Design review of a minibinder against a Mycobacterium ATPase

The starting design is an 85-residue helical minibinder that rests mainly on its second helix and the loops nearby. Its target is an ATPase from Mycobacterium, and the sequence used may be a single domain of that protein.

Target sequence: MSDNAERFAVSRTIAATPAEIFAVLAEPARHRGTQPGDWVRDAIDTAPITGSGQVFAMNMYLTQAGGDYVTYNLVNVFDRDRAIGWMPGQLDSAGNHVAGGWWWRYDLVPNGEHTDVTLTYDWSATPQSFRDQVGGMPPFAEDYLAASLESLEGLVSS

Starting binder sequence: MSKFEKAKEVIKKMLKELESLDAVEDWGAIMGLRRILAELEKEEVDIEEAYEKIEKLFKSGSIEDEEFKEIGEEYIEKLKEVIKE

Here is the predicted structure of the unmutated complex.
Amino acid sequence: MSDNAERFAVSRTIAATPAEIFAVLAEPARHRGTQPGDWVRDAIDTAPITGSGQVFAMNMYLTQAGGDYVTYNLVNVFDRDRAIGWMPGQLDSAGNHVAGGWWWRYDLVPNGEHTDVTLTYDWSATPQSFRDQVGGMPPFAEDYLAASLESLEGLVSS
Amino acid sequence: MSKFEKAKEVIKKMLKELESLDAVEDWGAIMGLRRILAELEKEEVDIEEAYEKIEKLFKSGSIEDEEFKEIGEEYIEKLKEVIKE
Repeated sequence: MSDNAERFAVSRTIAATPAEIFAVLAEPARHRGTQPGDWVRDAIDTAPITGSGQVFAMNMYLTQAGGDYVTYNLVNVFDRDRAIGWMPGQLDSAGNHVAGGWWWRYDLVPNGEHTDVTLTYDWSATPQSFRDQVGGMPPFAEDYLAASLESLEGLVSS
Repeated sequence: MSKFEKAKEVIKKMLKELESLDAVEDWGAIMGLRRILAELEKEEVDIEEAYEKIEKLFKSGSIEDEEFKEIGEEYIEKLKEVIKE
């Protein structure tokens, strides 16, 4: 098996401070505006993300998943004003988070009065059984990440 | 009810019953079934193509929960009978 990185990573310089960008990313209520289209919808609980280990739930819509669903995101990276990331998944009957094996991560690097933002999507830990069940990973092309950073820029600029 | 509508109804019932099992290890199969139903509703596939995709999903998708597998196979047979008519 090849272990070549099963990940996309794209960067954009955004005219905002790391703190301004991080504040948006730490608010599930704002996540709908951080991606193109209508995949990510309203947060189920609008409480802000305050640390790793927190689970936040999002209403989602994806035609390729058959329409509406809920995803439960376990925050696995929380480094104030520097990085934030989460692992989408589901809850089992006991309420434990079961990760799907892919993750999102934003890294924020100051660049003068701007921020260099890198968005990473990695699916290397997604079990083959899940990939077979959904017809492969990822469900999008790399340009989705670039469009997401454009959306994030639009959101922080308004 | 048309053959097309009967097939959609079988798949919808399949999804409802499988979703009730709370078999999180097979959530990918739920997503796959939802995708196939959406493709059928949008007429991107016909009922025979949907059947083939669903059958393949259960044979090659490494279904882990035994009850999930048993129920799924029962609905696959029901869907096969609809197509045969």

All structures and outcomes here are computed predictions, and none has been tested by experiment.

In the loop before the binder's second helix, Asp22 hydrogen bonds to the backbone of target Ser93, and Val24 lies against target Asp92 and Val98. On the helix itself, Trp27 rests on target Gln90, Met31 fits among target Ala65, Phe130 and Val134, and Arg35 leans on target Gln64. Target Gln133 forms hydrogen bonds with the backbone of binder Gly28, Ala29 and Gly61, and also meets Leu57 of the third helix. Binder Ser62 sits against target Ser129.

Each candidate is made from the current lead and compared with it. The starting design is the first lead, and every change refers to a binder residue.

Owing to R34Y + K42Y, the complex is predicted to weaken. Both positions are on the second helix, where Arg34 brushes target Ala65, Gly66, Asp68 and Tyr69, and Lys42 makes no lasting contact. With the two tyrosines, the binder can no longer be placed reliably. Losing a flexible, positive side chain near the acidic Asp68 may be the cost, but the two changes cannot be judged separately.

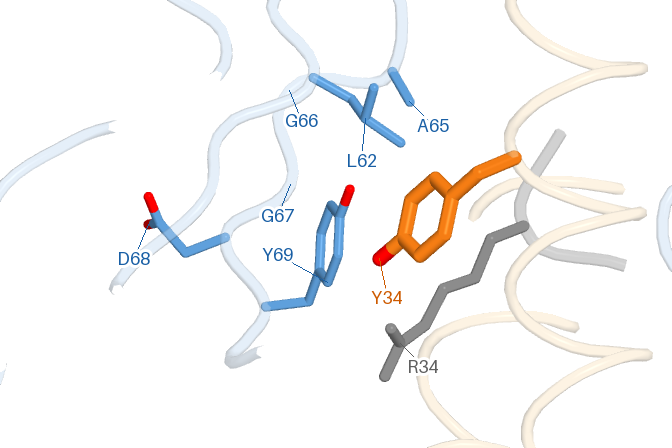
R34Y is shown near target Ala65, Gly66, Asp68 and Tyr69, with the old side chain in gray, the new one in orange and the target's residues in blue. Each close-up shows one of several predicted models, with close polar atoms joined by dashes; the text counts only contacts that most of the models share.

According to the prediction, D26K + G28R makes the binder much worse at holding the target. Loop residue Asp26 only grazes target Gln133, while Gly28 lies close enough to bond to it through the backbone. The candidate has no dependable position on the target. Arginine may simply not fit where glycine sat, though the charge reversal at 26 could also contribute.

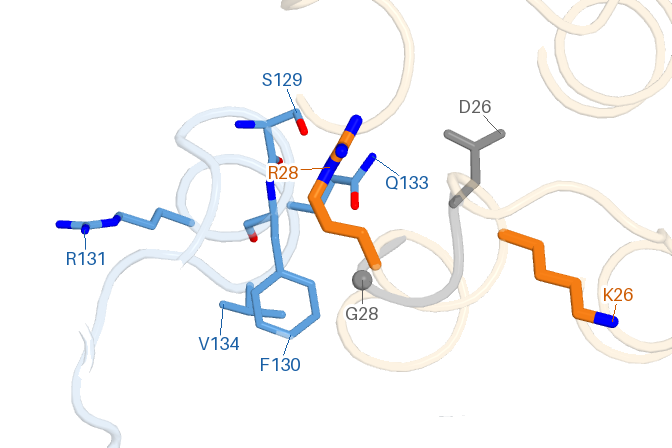
D26K + G28R is laid onto the earlier design's pose, beside target Ser129, Phe130, Gln133 and Val134.

R34W + S60N: a much worse binder, as modelled. Ser60, in the loop after the third helix, has only a glancing contact with target Asp132, and the candidate's placement is too uncertain to show what asparagine does there. A rigid aromatic group again replaces Arg34, which suggests that rings suit this spot poorly, although neither ring is tested alone.

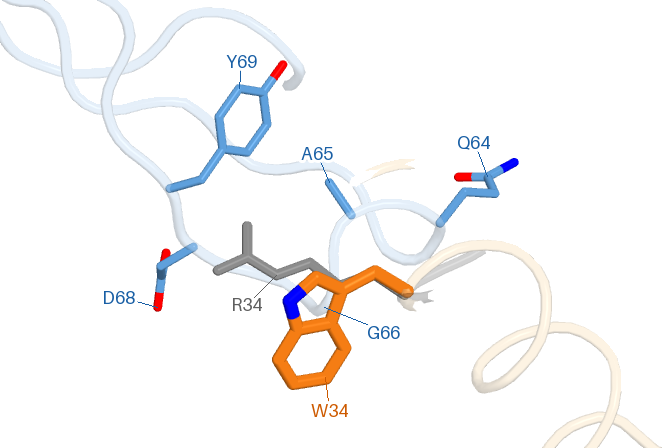
R34W is shown near target Gln64, Ala65, Gly66, Asp68 and Tyr69.

With G28L, the predicted complex weakens sharply. The binder loses its well-defined seat, and this time a single change is responsible. Leucine still has the backbone atoms to bond with target Gln133, so the likelier problem is bulk. Glycine has only a hydrogen for a side chain and lets the helix approach the target more closely than leucine or arginine would.

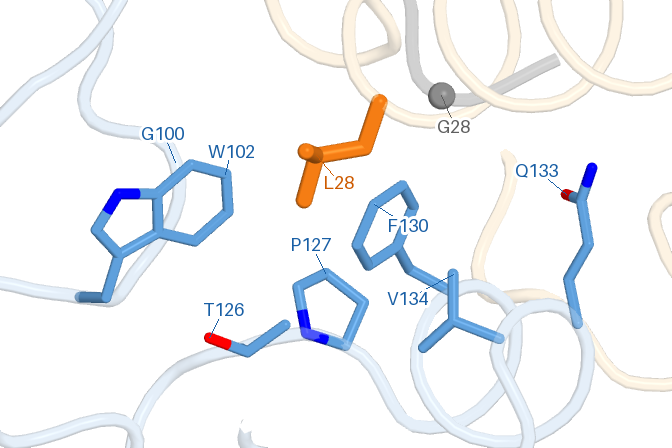
G28L is shown among target Trp102, Phe130, Gln133 and Val134.

The prediction has E25P + E64F making the binder worse at holding the target. Both are loop residues at the rim of the interface, Glu25 just reaching target Gln133 and Glu64 just reaching target Ser129. No clear docking arrangement emerges for the candidate. Proline restricts the backbone and phenylalanine puts a greasy ring in place of a charge, but such faint original contacts do not explain the loss.

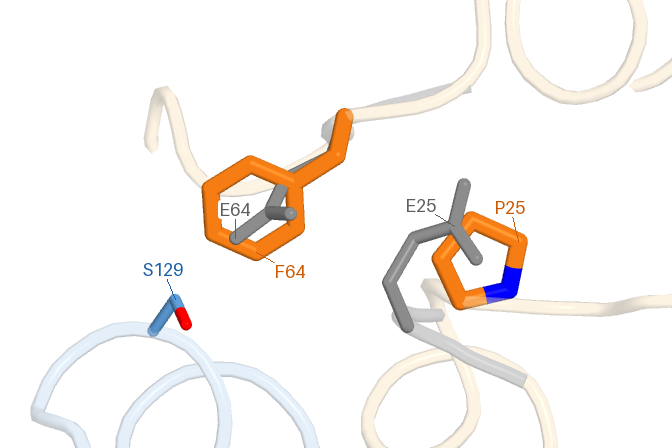
E25P + E64F is laid onto the earlier design's pose, near target Ser129.

E25D + R35E: a far weaker binder in the prediction. The first change shortens a rim side chain and keeps its charge. The second reverses the charge of the helix residue that lies against target Gln64. How the candidate would sit is unresolved. R35E is the more drastic substitution and the natural suspect, but this pair does not isolate it.

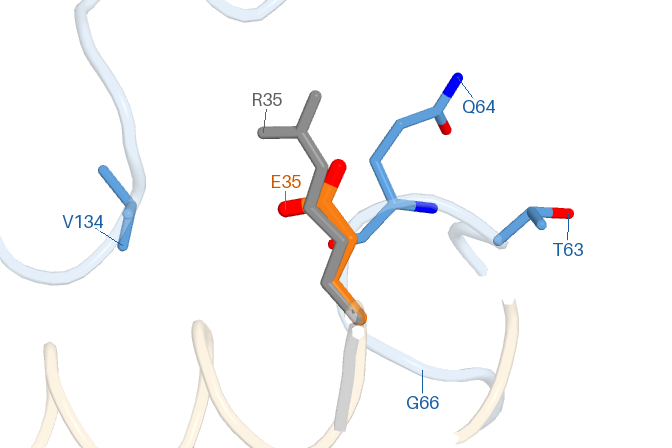
R35E is laid onto the earlier design's pose, near target Thr63, Gln64, Gly66 and Val134.

Owing to R35S, the modelled complex becomes much weaker. Here Arg35 is replaced alone, and again the binder finds no trustworthy position. Serine is probably too short to cover target Gln64. Since glutamate, which is longer, also appears in a poor candidate, arginine's charge and hydrogen bond donors may matter along with its reach. After these candidates the starting design is still the current lead.

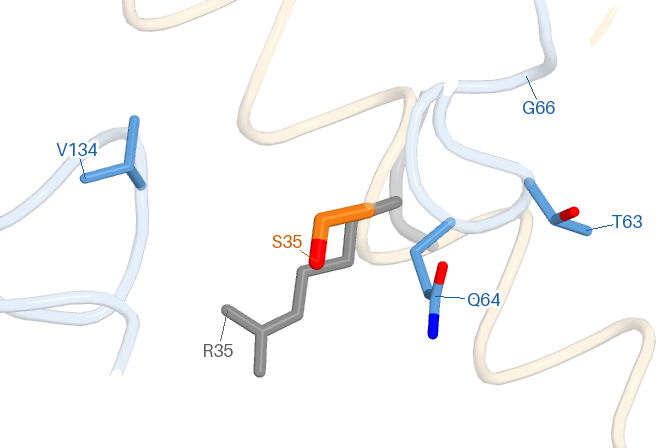
R35S is shown near target Thr63, Gln64, Gly66 and Val134.

According to the prediction, E19K makes the binder much better at holding the target. Position 19 is on the first helix, and neither glutamate nor lysine there keeps a steady contact with the target. The differences appear elsewhere. Binder Arg35 gains a hydrogen bond to the backbone of target Gln133, and the backbones of binder Leu57 and Ser62 also bond to that residue. Meanwhile Asp22 lets go of target Ser93, and Gly28 gives up its bond to Gln133.

Replacing a negative charge with a positive one may suit a target surface that carries several aspartates, or it may alter how the binder's helices settle. The contacts do not decide between these readings. E19K is carried forward as the current lead, in which Arg34 lies against target Gly66 and hydrogen bonds to the backbone of target Asp68.

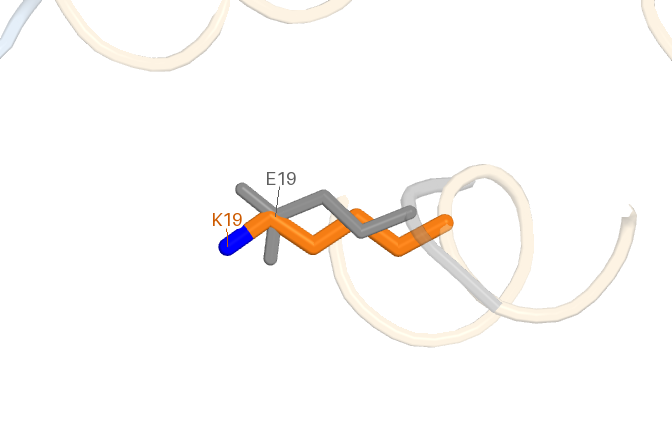
E19K is shown with no target residue close enough to be drawn.

R34Q: a much worse binder, by prediction. Glutamine still meets target Gly66, but it also settles on Ala65 and bonds to that residue's backbone in place of Asp68's. Across the interface, binder Arg35 and Leu57 lose their hydrogen bonds to target Gln133, and Leu57 no longer rests against it. A shorter, neutral side chain seems to take hold of the target loop at a different point, at the expense of the grip on Gln133.

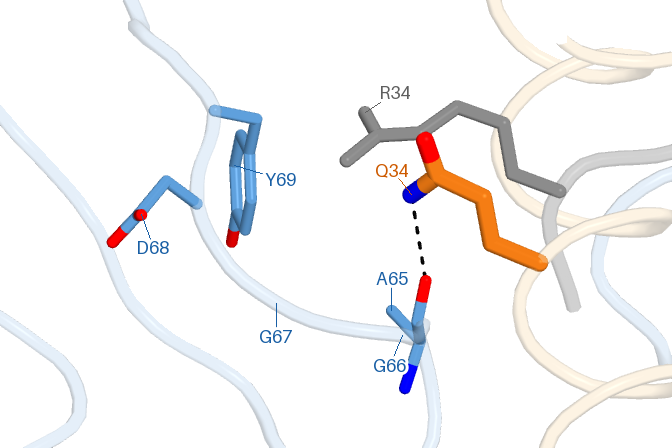
R34Q is shown beside target Ala65, Gly66, Asp68 and Tyr69.

As a result of W27M, the complex is expected to weaken greatly. In the current lead, Trp27 spans target Gln90, Trp102 and Phe130, whereas methionine keeps only Gln90. Binder Met31 picks up contact with Phe130, but this does not make up the difference. The site appears to need more than a hydrophobic group, since a thin, flexible chain cannot cover the target's aromatic residues as the broad indole ring does.

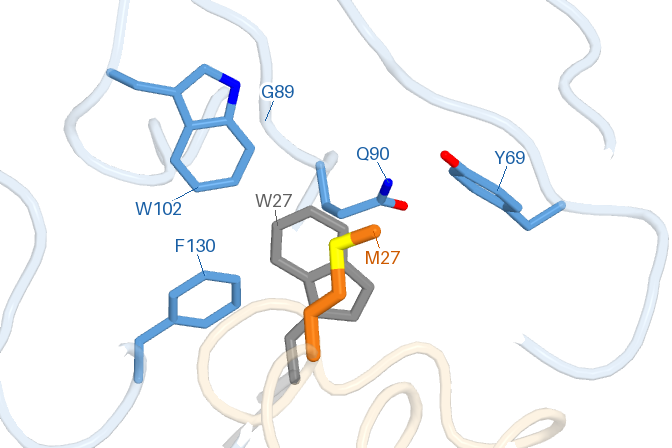
W27M is shown among target Gly89, Gln90, Trp102 and Phe130.

In the prediction, V24P + R34A leaves the binder far worse at holding the target. Val24 lies across target Gln90, Asp92 and Val98, and proline trades Val98 for Leu91. Alanine at 34 reaches only target Ala65 and gives up the bond to Asp68. Binder Arg35 also comes away from target Gln64, and Leu57 and Ser62 lose their backbone bonds to Gln133. Both changes disturb existing contacts, so the blame cannot be divided.

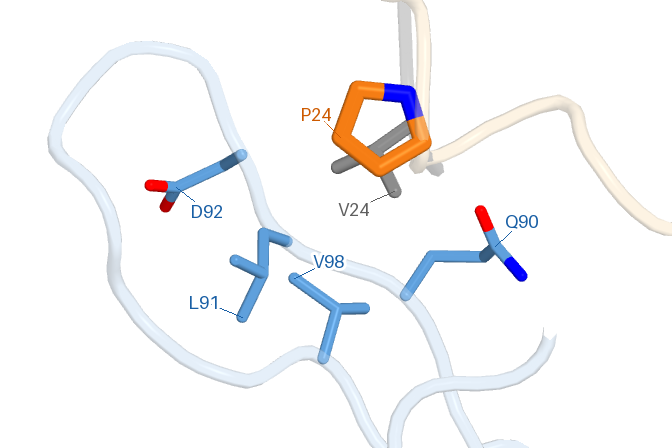
V24P is shown against target Gln90, Leu91, Asp92 and Val98.

R34V: a worse binder, as computed. The binder shifts on the target, and valine lies against target Leu62, Gly67 and Tyr69. In this arrangement binder Lys12 meets target Ala65, and Lys19 forms a salt bridge and a hydrogen bond with target Asp68, the latter to its backbone. In exchange, Met31 leaves Ala65, and Arg35 loses both Gln64 and its bond to Gln133. The new contacts may explain why valine costs less than glutamine, but the current lead stays ahead.

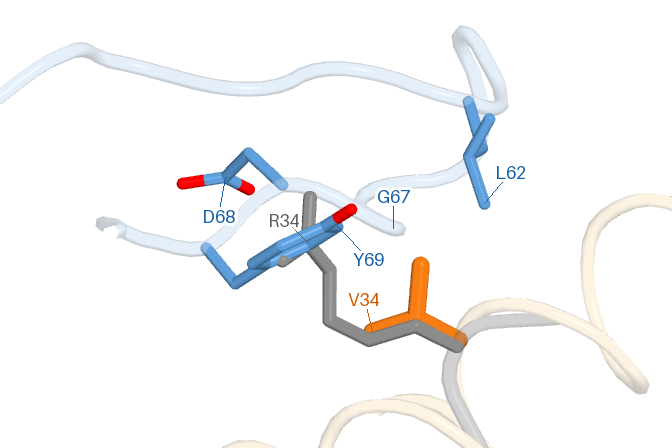
R34V is shown with the old binder laid onto the new pose, near target Leu62, Gly67, Asp68 and Tyr69.

Owing to E74K, the predicted complex weakens. Position 74 is on the fourth helix and has no stable contact with the target before or after, so the interface offers no explanation. The same swap helps at position 19, which shows that adding positive charge just anywhere on the binder is not enough.

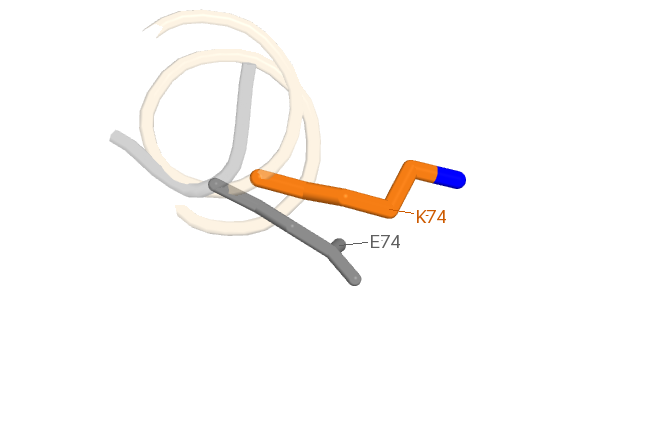
E74K is shown with no target residue near enough to be drawn.

According to the prediction, R34K + I63V makes the binder better at holding the target. Like arginine, lysine lies against target Gly66 and hydrogen bonds to the backbone of Asp68. It is the only replacement tried at 34 that keeps both a long reach and a positive charge. In the loop after the third helix, Val63 skims target Gln133 just as isoleucine does. These similar contacts do not reveal the source of the gain, and neither change can take the credit alone. Both are carried forward into the current lead.

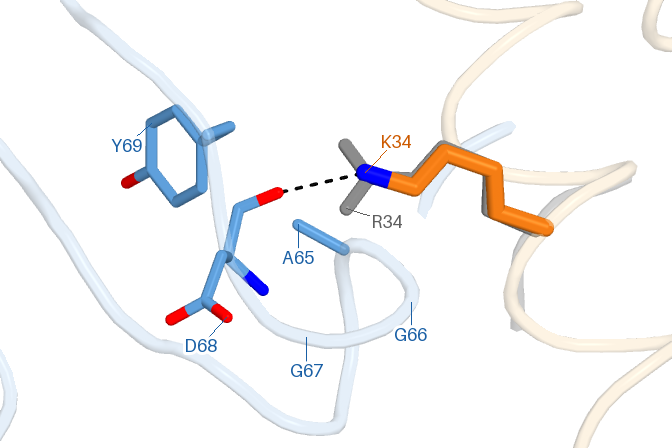
R34K is shown beside target Ala65, Gly66, Asp68 and Tyr69.

V24I + G28S: a far poorer binder in the model. In the current lead, Val24 nestles against target Gln90, Leu91, Asp92 and Val98, and Gly28 lightly meets target Phe130, Gln133 and Val134. Each change adds only a little bulk, yet the binder's position becomes uncertain. Crowding at 28 would agree with the leucine result, although isoleucine might also overfill its site.

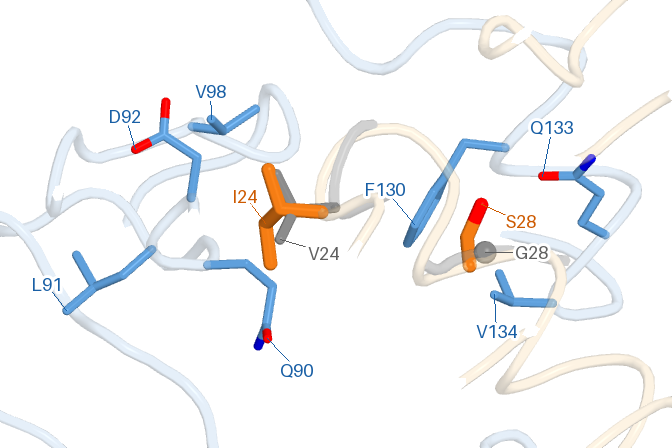
V24I + G28S is laid onto the earlier design's pose, near target Gln90, Asp92, Val98, Phe130 and Gln133.

With W27S + G32T, the complex is predicted to weaken severely. Serine removes the ring that covers target Gly89, Gln90, Trp102 and Phe130. Threonine adds a branched side chain to the second helix where Gly32 passes close to target Gln133. No convincing bound arrangement remains. The methionine result makes the loss of tryptophan a plausible cause, but Thr32 is not tested separately.

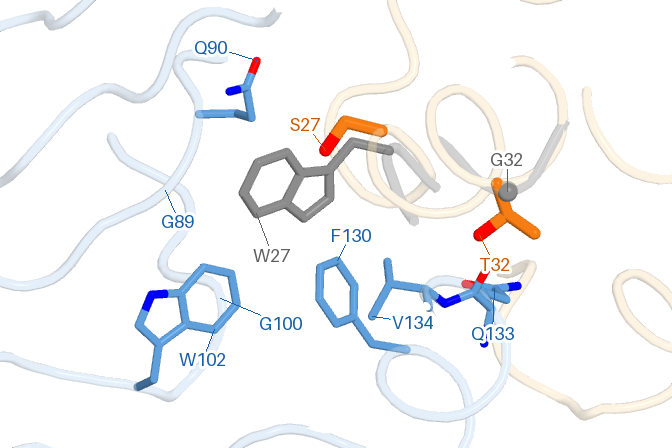
W27S + G32T is laid onto the earlier design's pose, near target Gln90, Trp102, Phe130 and Gln133.

The best design overall carries E19K + R34K + I63V. It is predicted to bind far better than the starting design, and its interface is modelled with confidence.

Final binder sequence: MSKFEKAKEVIKKMLKELKSLDAVEDWGAIMGLKRILAELEKEEVDIEEAYEKIEKLFKSGSVEDEEFKEIGEEYIEKLKEVIKE

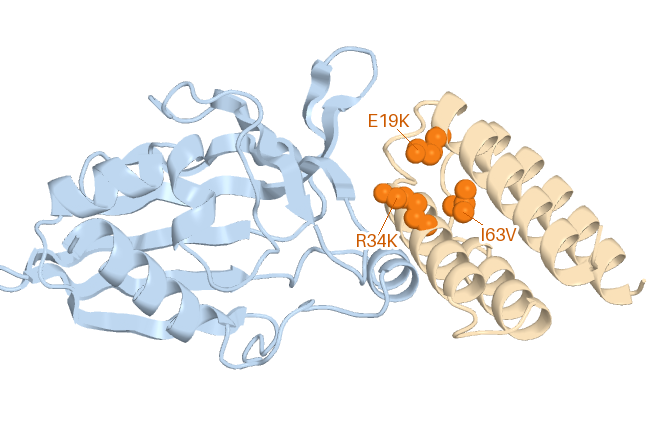
The whole final complex is shown with the target in pale blue, the binder in pale orange and the side chains that differ from the start as orange spheres.

Against this target, the predictions favor a binder that surrounds target Gln133 with hydrogen bonds. In the final design these come from the backbones of Ala29, Leu57 and Ser62 and from Arg35, which also holds target Gln64. Next to them, binder Lys59 forms a salt bridge with target Asp132. The nonpolar contact comes from a broad aromatic ring at 27 against target Trp102 and Phe130, a compact valine at 24 on the target strands around Leu91 and Val98, and Met31 among target Ala65, Tyr69 and Val134.

The predictions also favor glycine at 28, arginine at 35, and a long, positive side chain at 34 that can reach the backbone of target Asp68. Lysine is preferred to glutamate at 19, for reasons the contacts leave open. They argue against adding bulk at 28, shrinking Trp27 or Arg35, putting a short or neutral residue at 34, and assuming that a charge swap helpful at one position will help at another.